The starting design is a nanobody modelled against an antitoxin Xre-like helix-turn-helix domain-containing protein from Leisingera sp. It lies across a mostly helical surface, which it touches with its framework as well as all three CDRs. Residues are numbered sequentially along each chain, without an antibody scheme.

Target sequence: MTVDEDELRAIMGAVQRLFALWQLTDEQSAVLLGVTEKTWVRFRSGDHDGPIAADIWKRAANLLSIHASLQVLIGKPQCLKWIHRPNSAPMFAGQSALNTMIDGGLPAIERVKEYLQAELAQ

Starting nanobody: QVQLQESGGGLVQAGGSLRLSCTASGRIFRNSLMGWFRQAPGKEREFVATVIGNLELVDYADSVKGRFTISRDNAKNTVYLQMNSLKPEDTAVYYCAAAENLELPSERSSFYWGQGTQVTVSS

The predicted pose of the binder on its target:
């Protein structure tokens, strides 16, 4: 097994755990990760077929970073609820961060990560 | 560069326990991934456990869930693997792994690897 497969296993395993903690449906999980629901179900069962697209990799890494930032900023259990709550900050405009990311894809996920990192720097 | 140093391996009877440690030099704590893999003779290296940061994001291989616990001491840049109820099937070289950050690798892999520590479980 190549080192790339080991890295993929570790990252996708962590994403699976995160999405379970966020209580996402398979549909929400698939859209957020940028894959079909069939592909997501395969990932959730531990079945990974070689290299994945850079976009999927970036989504996974950014989502894990978002959770890490939330844990530091607000702690348990609120760090697990924050992405579901309506948010009046300009970038969310009353939507939840979760729906903002689902609607906007990778660029939106990156903006949420950056938003939280800016909050950490204060 | 990041260097990983494992310790805590050894010979133990089935049913016994061992605690592995891995210390990273120069590791930044925040959102780093650290974990353990293992390789038995003649077999492919396999995933054992990971932890990201000091969060509840831990993951285990099915074969070790309930028996192994991964934990992390960020002040010491150290990750631990507590291995209980050891079985002969757990015999392997255990490797520590870390990803300094979670950006897409520009080449092959972003993981740093330790040299490995031998765990031998006798019946």
């Amino acid at each position: 097994m190549t080192v790339d497969e080991d890295e993929l296993r570790a990252i996708m395993g962590a994403v699976q755990r995160l999405f379970a903690l966020w209580q996402l449906t398979d549909e929400q999980s698939a859209v957020l990760l940028g894959v079909t629901e069939k592909t997501w179900v395969r990932f959730r069962s531990g079945d990974h077929d070689g290299p994945i697209a850079a976009d999927i990799w970036k989504r996974a890494a950014n989502l894990l970073s978002i959770h890490a930032s939330l844990q530091v900023l607000i702690g348990k259990p609120q760090c697990l609820k924050w992405i579901h709550r309506p948010n009046s900050a300009p970038m969310f405009a009353g939507q939840s961060a979760l729906n903002t990311m689902i609607d906007g894809g990778l660029p939106a996920i990156e903006r949420v990560k950056e938003y939280l990192q800016a909050e950490l720097a204060q | 560069q990041v260097q990983l140093q494992e310790s805590g391996g050894g010979l133990v009877q089935a049913g016994g326990s061992l605690r592995l440690s891995c210390t990273a030099s120069g590791r930044i704590f925040r959102n780093s991934l650290m974990g353990w893999f293992r390789q038995a003779p003649g077999k492919e290296r396999e995933f054992v456990a990971t932890v990201i940061g000091n969060l509840e994001l831990v993951d285990y291989a099915d074969s070790v869930k309930g028996r192994f616990t991964i934990s992390r001491d960020n002040a010491k840049n150290t990750v631990y693997l507590q291995m209980n109820s050891l079985k002969p099937e757990d015999t392997a070289v255990y490797y520590c792994a870390a990803a300094e950050n979670l950006e897409l690798p520009s080449e092959r892999s972003s993981f740093y690897w330790g040299q490995g520590t031998q765990v031998t479980v006798s019946s």

Binder F37, F47, F111 and W113 cover the target helix bearing D6, E7, R9 and A10, while binder L55 and L57 in CDR2 reach the area around target H67. Salt bridges join binder R45, E56 and D59 to target D6, K76 and R9, respectively. All structures and binding effects described here are plausible predictions, and none has been measured. Every mutation is in the binder, and each trial is built on and compared with the best design so far.

Trial 1, D59S+R108K, is expected to hurt badly. Binder D59 in CDR2 had formed a salt bridge with target R9 and rested against G13 and R17, whereas binder R108 in CDR3 had no stable partner. The variant cannot be placed reliably. Losing an acid between two target arginines is the likelier cause, though the mutations are not tested separately.

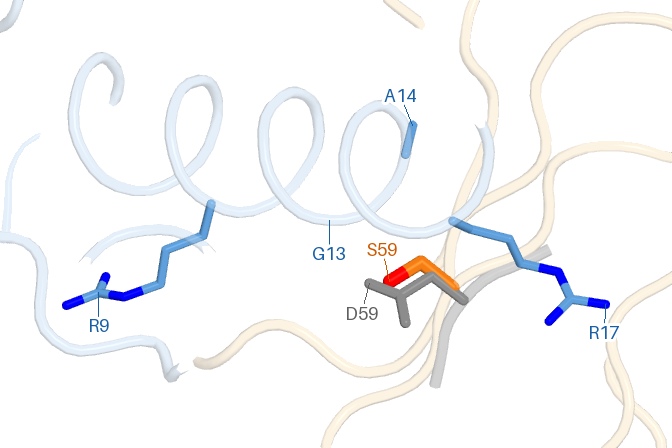
D59S is shown near target R9, G13 and R17, with the old side chain gray, the new one orange and target residues blue. The close-ups each come from a single predicted structure, whose polar contacts are dashed; only those that persist from model to model count as bonds in the text.

In trial 2, L33D is expected to hurt severely. The CDR1 leucine had lain against target A10, and with aspartate there is no dependable model of the complex. Burying a charge against a nonpolar patch is probably too costly.

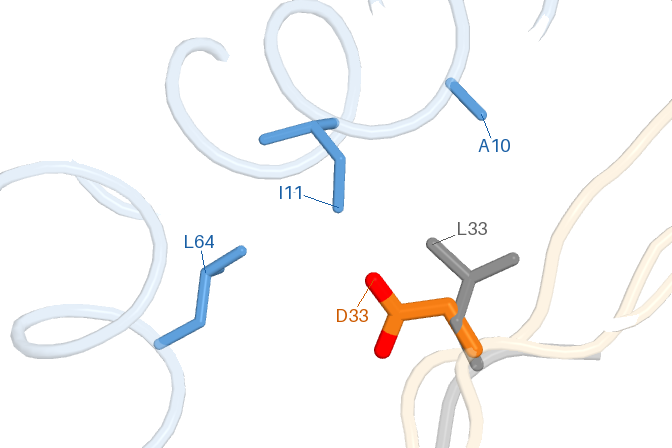
L33D, overlaid on the earlier design's pose, is shown with target A10, I11 and L64.

Trial 3 makes F111E, which is expected to hurt greatly. The CDR3 phenylalanine had covered target E7 and A10, and the variant has no convincing binding mode. Glutamate gives up the ring's broad surface and may also be repelled by target D6 and E7.

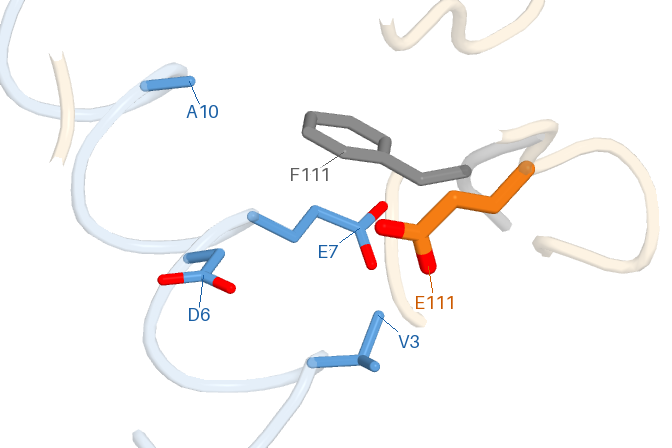
F111E, overlaid on the earlier design's pose, is shown with target D6, E7 and A10.

L33M+S109H, in trial 4, is expected to make little difference and is not kept. Methionine preserves the contact with target A10 and adds I11, but histidine in CDR3 loses the serine's hydrogen bond to target E7. Elsewhere, binder E103 gains a hydrogen bond to target Q117, and binder I52 leaves target A14. Position 33 seems to tolerate another hydrophobic residue, although gains and losses could be cancelling.

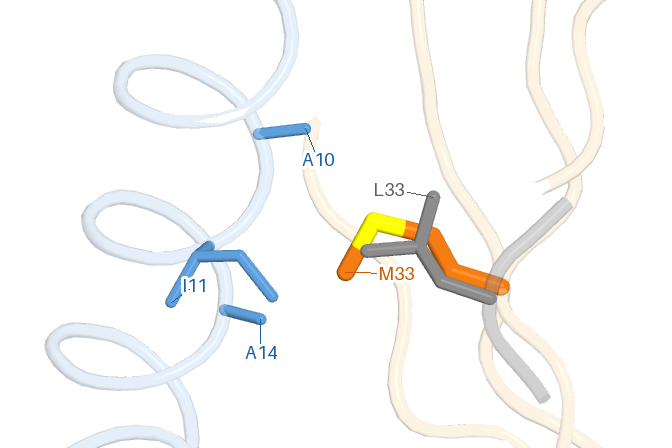
L33M is shown beside target A10, I11 and A14.

For S110P in trial 5, no real change is expected. This CDR3 position trades a hydrogen bond to target E7 for contact with W57, and binder F111 now reaches target I11. The added nonpolar contact may offset the lost bond. The starting design remains the best so far.

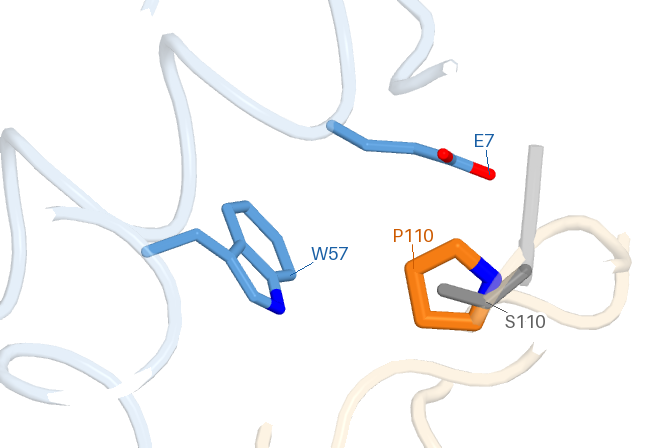
S110P is shown with target E7 and W57.

Trial 6, L57Y+P105T, is expected to hurt substantially. Binder L57 had nestled among target R17, L18 and H67, and binder P105 in CDR3 had met target W57. The variant's placement is uncertain. Tyrosine may crowd the leucine's site, or removing proline may loosen the loop, and the pair does not distinguish these explanations.

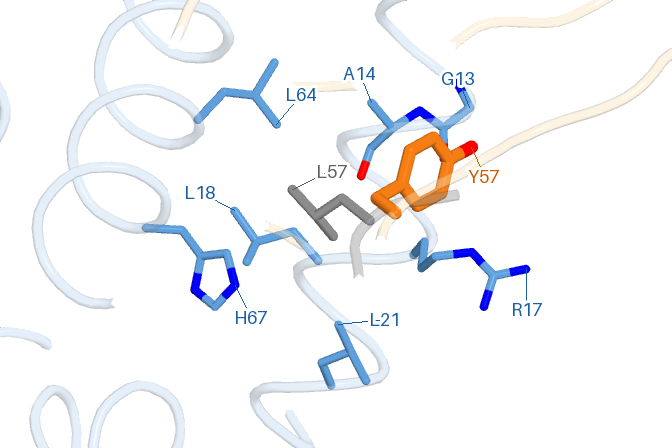
L57Y is shown among target residues including R17, L18 and H67.

In trial 7, L104A+F111L is expected to hurt a great deal. Both mutations shrink CDR3 side chains: L104 had only grazed target W57, while F111 had covered target E7 and A10. No reliable complex emerges. Loss of the aromatic ring would fit trial 3, but L104A may contribute too.

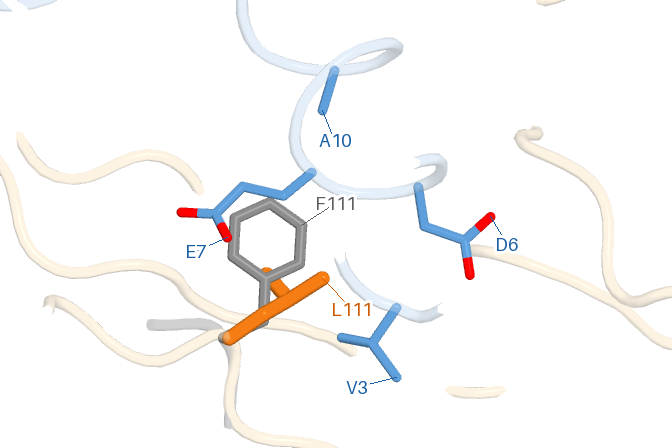
F111L, overlaid on the earlier design's pose, is shown with target D6, E7 and A10.

Trial 8, V58I+N101Q, is expected to help and becomes the best design so far. Position 58 in CDR2 only brushes target R17 before and after, and position 101 in CDR3 has no lasting target contact in either form. Nearby, binder E56 gains contact with target H67 and Q71, including a hydrogen bond to Q71, while binder L55 loses target A68 and Q71. The benefit may come indirectly from this CDR2 adjustment and cannot be assigned to either mutation.

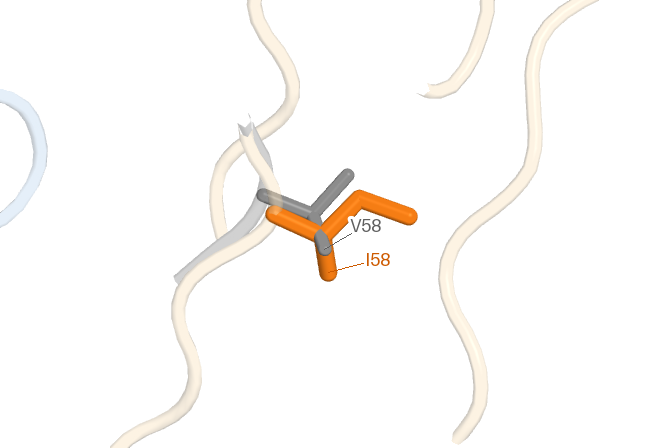
V58I is shown with no target residue close enough to be drawn.

P105E+S109E, in trial 9, is expected to hurt sharply. Binder P105 had been in marginal contact with target W57, and binder S109 had hydrogen-bonded to target E7. The variant finds no trustworthy pose. Since that bond was lost with little net effect in trial 4, repulsion from E7 or removal of the loop's proline is a likelier explanation.

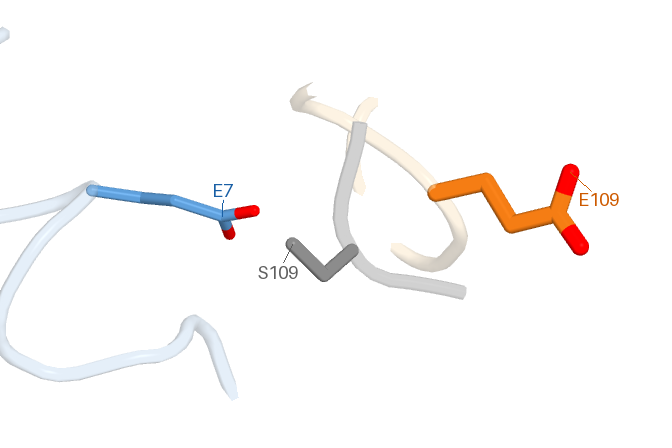
S109E is shown next to target E7.

In trial 10, E107S is expected to leave binding essentially unchanged and is set aside. Neither side chain at this CDR3 position engages the target consistently, which fits the neutral result.

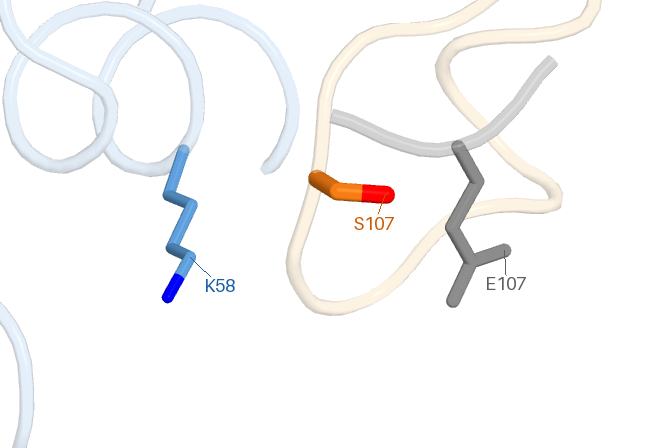
E107S is shown near target K58, with the old binder overlaid on the new pose.

Trial 11, A99L+E107S, is expected to help, and both mutations are carried forward. Alanine 99 in CDR3 had no persistent contact, but leucine reaches target I11, while S107 still has no regular partner. The pose shifts, bringing binder F37 against target A10 and binder R45 into a salt bridge with target D4. Binder E56 trades packing against target H67 and Q71 for L21, and binder D59 leaves target G13. Because E107S alone was neutral, A99L probably supplies the gain by filling hydrophobic space.

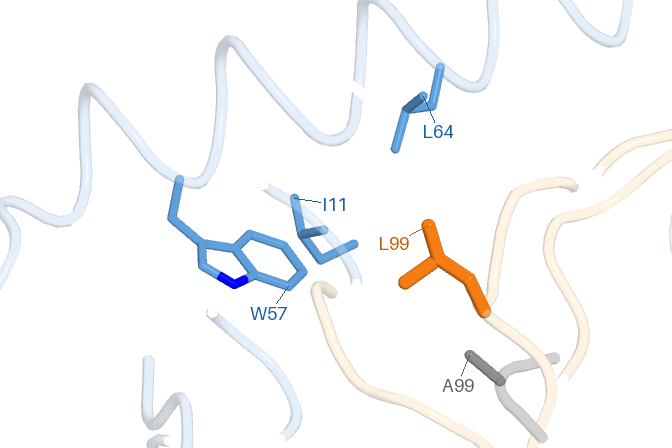
A99L is shown with target I11, W57 and L64.

With E56D in trial 12, the change is expected to hurt. The CDR2 glutamate had touched target L21 and K76 and hydrogen-bonded to H67 and Q71. Aspartate touches Q71 and forms a salt bridge with K76, but loses both hydrogen bonds and the L21 contact. The binder also shifts, exchanging several contacts along the target's first helix. Glutamate's extra reach appears to matter, since the charge is unchanged.

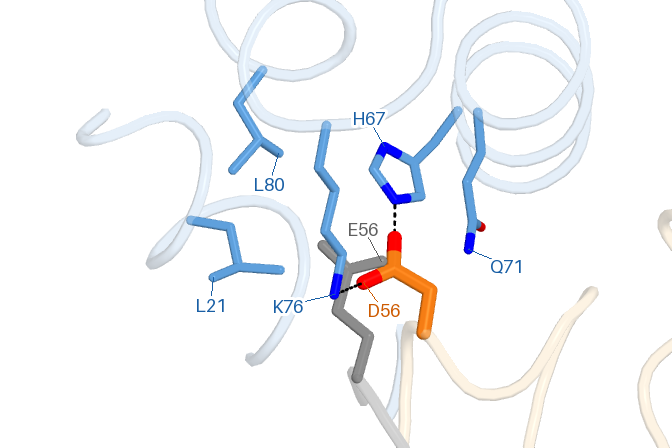
E56D is shown with target L21, H67, Q71 and K76.

Trial 13 introduces R108Y, which is expected to hurt. Where arginine had no stable contact, tyrosine meets target M1 and W57. The binder moves, gaining contacts with target G13, L64 and Q71, but binder E56 and L57 both leave target L21, and binder R45 no longer packs against target D6. The new ring may draw the binder into a poorer overall fit.

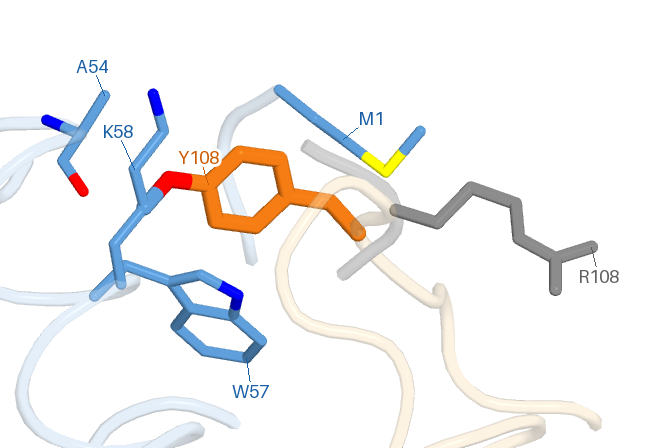
R108Y is shown with target M1, W57 and K58.

F111W, in trial 14, is expected to hurt. Tryptophan touches target E7 and I11 just as phenylalanine does in the best design so far, but neighbouring binder W113 loses a hydrogen bond to target E7. The larger ring may disturb its surroundings without reaching any new partner.

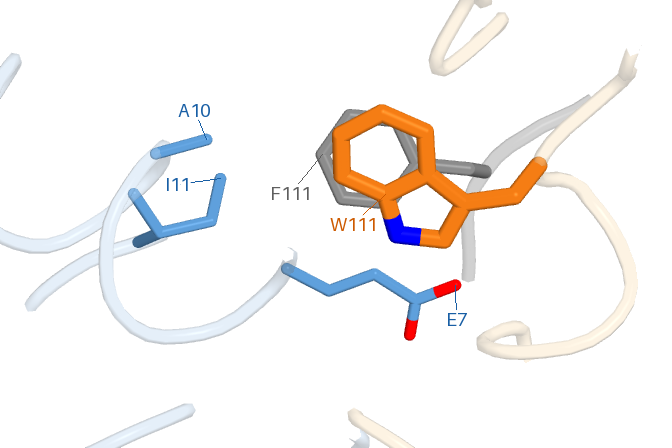
F111W is shown against target E7, A10 and I11.

In trial 15, N31L is expected to have no appreciable effect and is not adopted. The CDR1 asparagine had rested against target Q71, whereas leucine only skims target A68. This position seems to contribute little in either form.

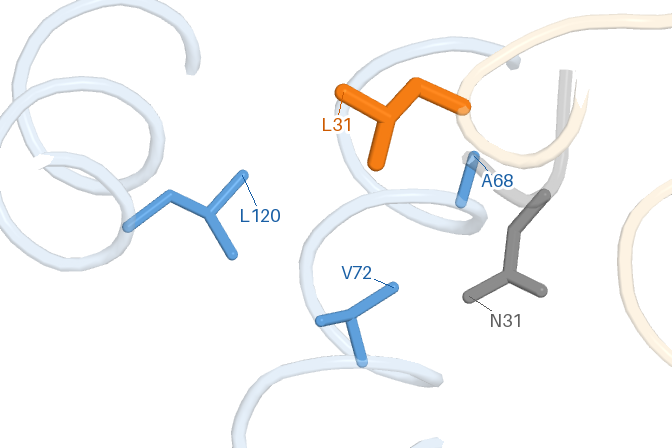
N31L is shown near target A68, V72 and L120, with the old binder overlaid on the new pose.

Trial 16, I58D, is expected to help and is kept. Both residues hydrogen-bond to target R17 through the backbone, so the direct contact does not explain the gain, though aspartate may suit the nearby positive charge. As the pose shifts, binder N54 and L55 gain backbone hydrogen bonds to target Q71 and H67, respectively, and binder L33 regains target A10. Binder F37 leaves A10, and binder R45 loses its bridge to target D4 and its packing against D6.

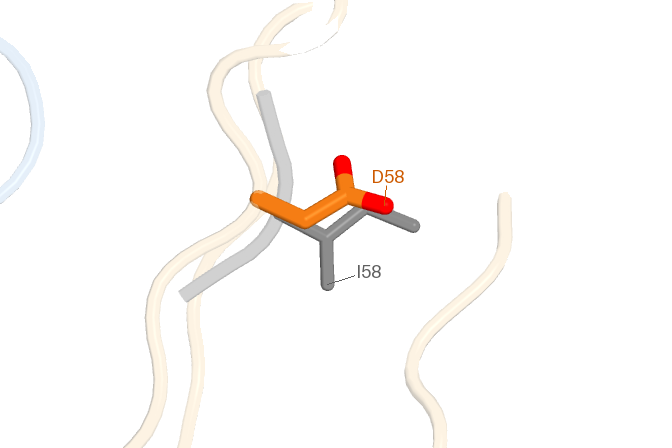
I58D is shown without target residues, as none lies close enough to be drawn.

This last variant is the best overall. It carries V58D+A99L+N101Q+E107S relative to the start, has a confidently modelled interface and is predicted to bind far better.

Final nanobody: QVQLQESGGGLVQAGGSLRLSCTASGRIFRNSLMGWFRQAPGKEREFVATVIGNLELDDYADSVKGRFTISRDNAKNTVYLQMNSLKPEDTAVYYCAALEQLELPSSRSSFYWGQGTQVTVSS

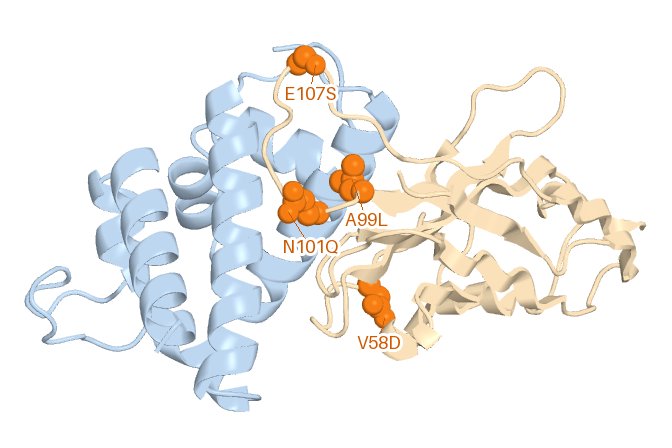
The final complex is shown with the target pale blue, the binder pale orange and side chains that differ from the start as orange spheres.

The predictions favor hydrophobic cover for the target's first helix: leucine or perhaps methionine at binder position 33 against A10, leucine at 99 against I11, and phenylalanine at 111 over D6, E7 and A10. Framework F37, F47 and W113 extend this cover, and binder R45 pairs with target D6. In CDR2, the predictions favor glutamate at 56 near target K76, leucine at 57 among R17, L18 and H67, and aspartates at 58 and 59 near R17 and R9, although the evidence for 57 and 59 comes from paired mutations. They disfavor acids at binder positions 33 and 111, a shorter acid at 56, tyrosine at 108 and tryptophan at 111. Replacing binder P105 also looks risky, though it was never changed alone.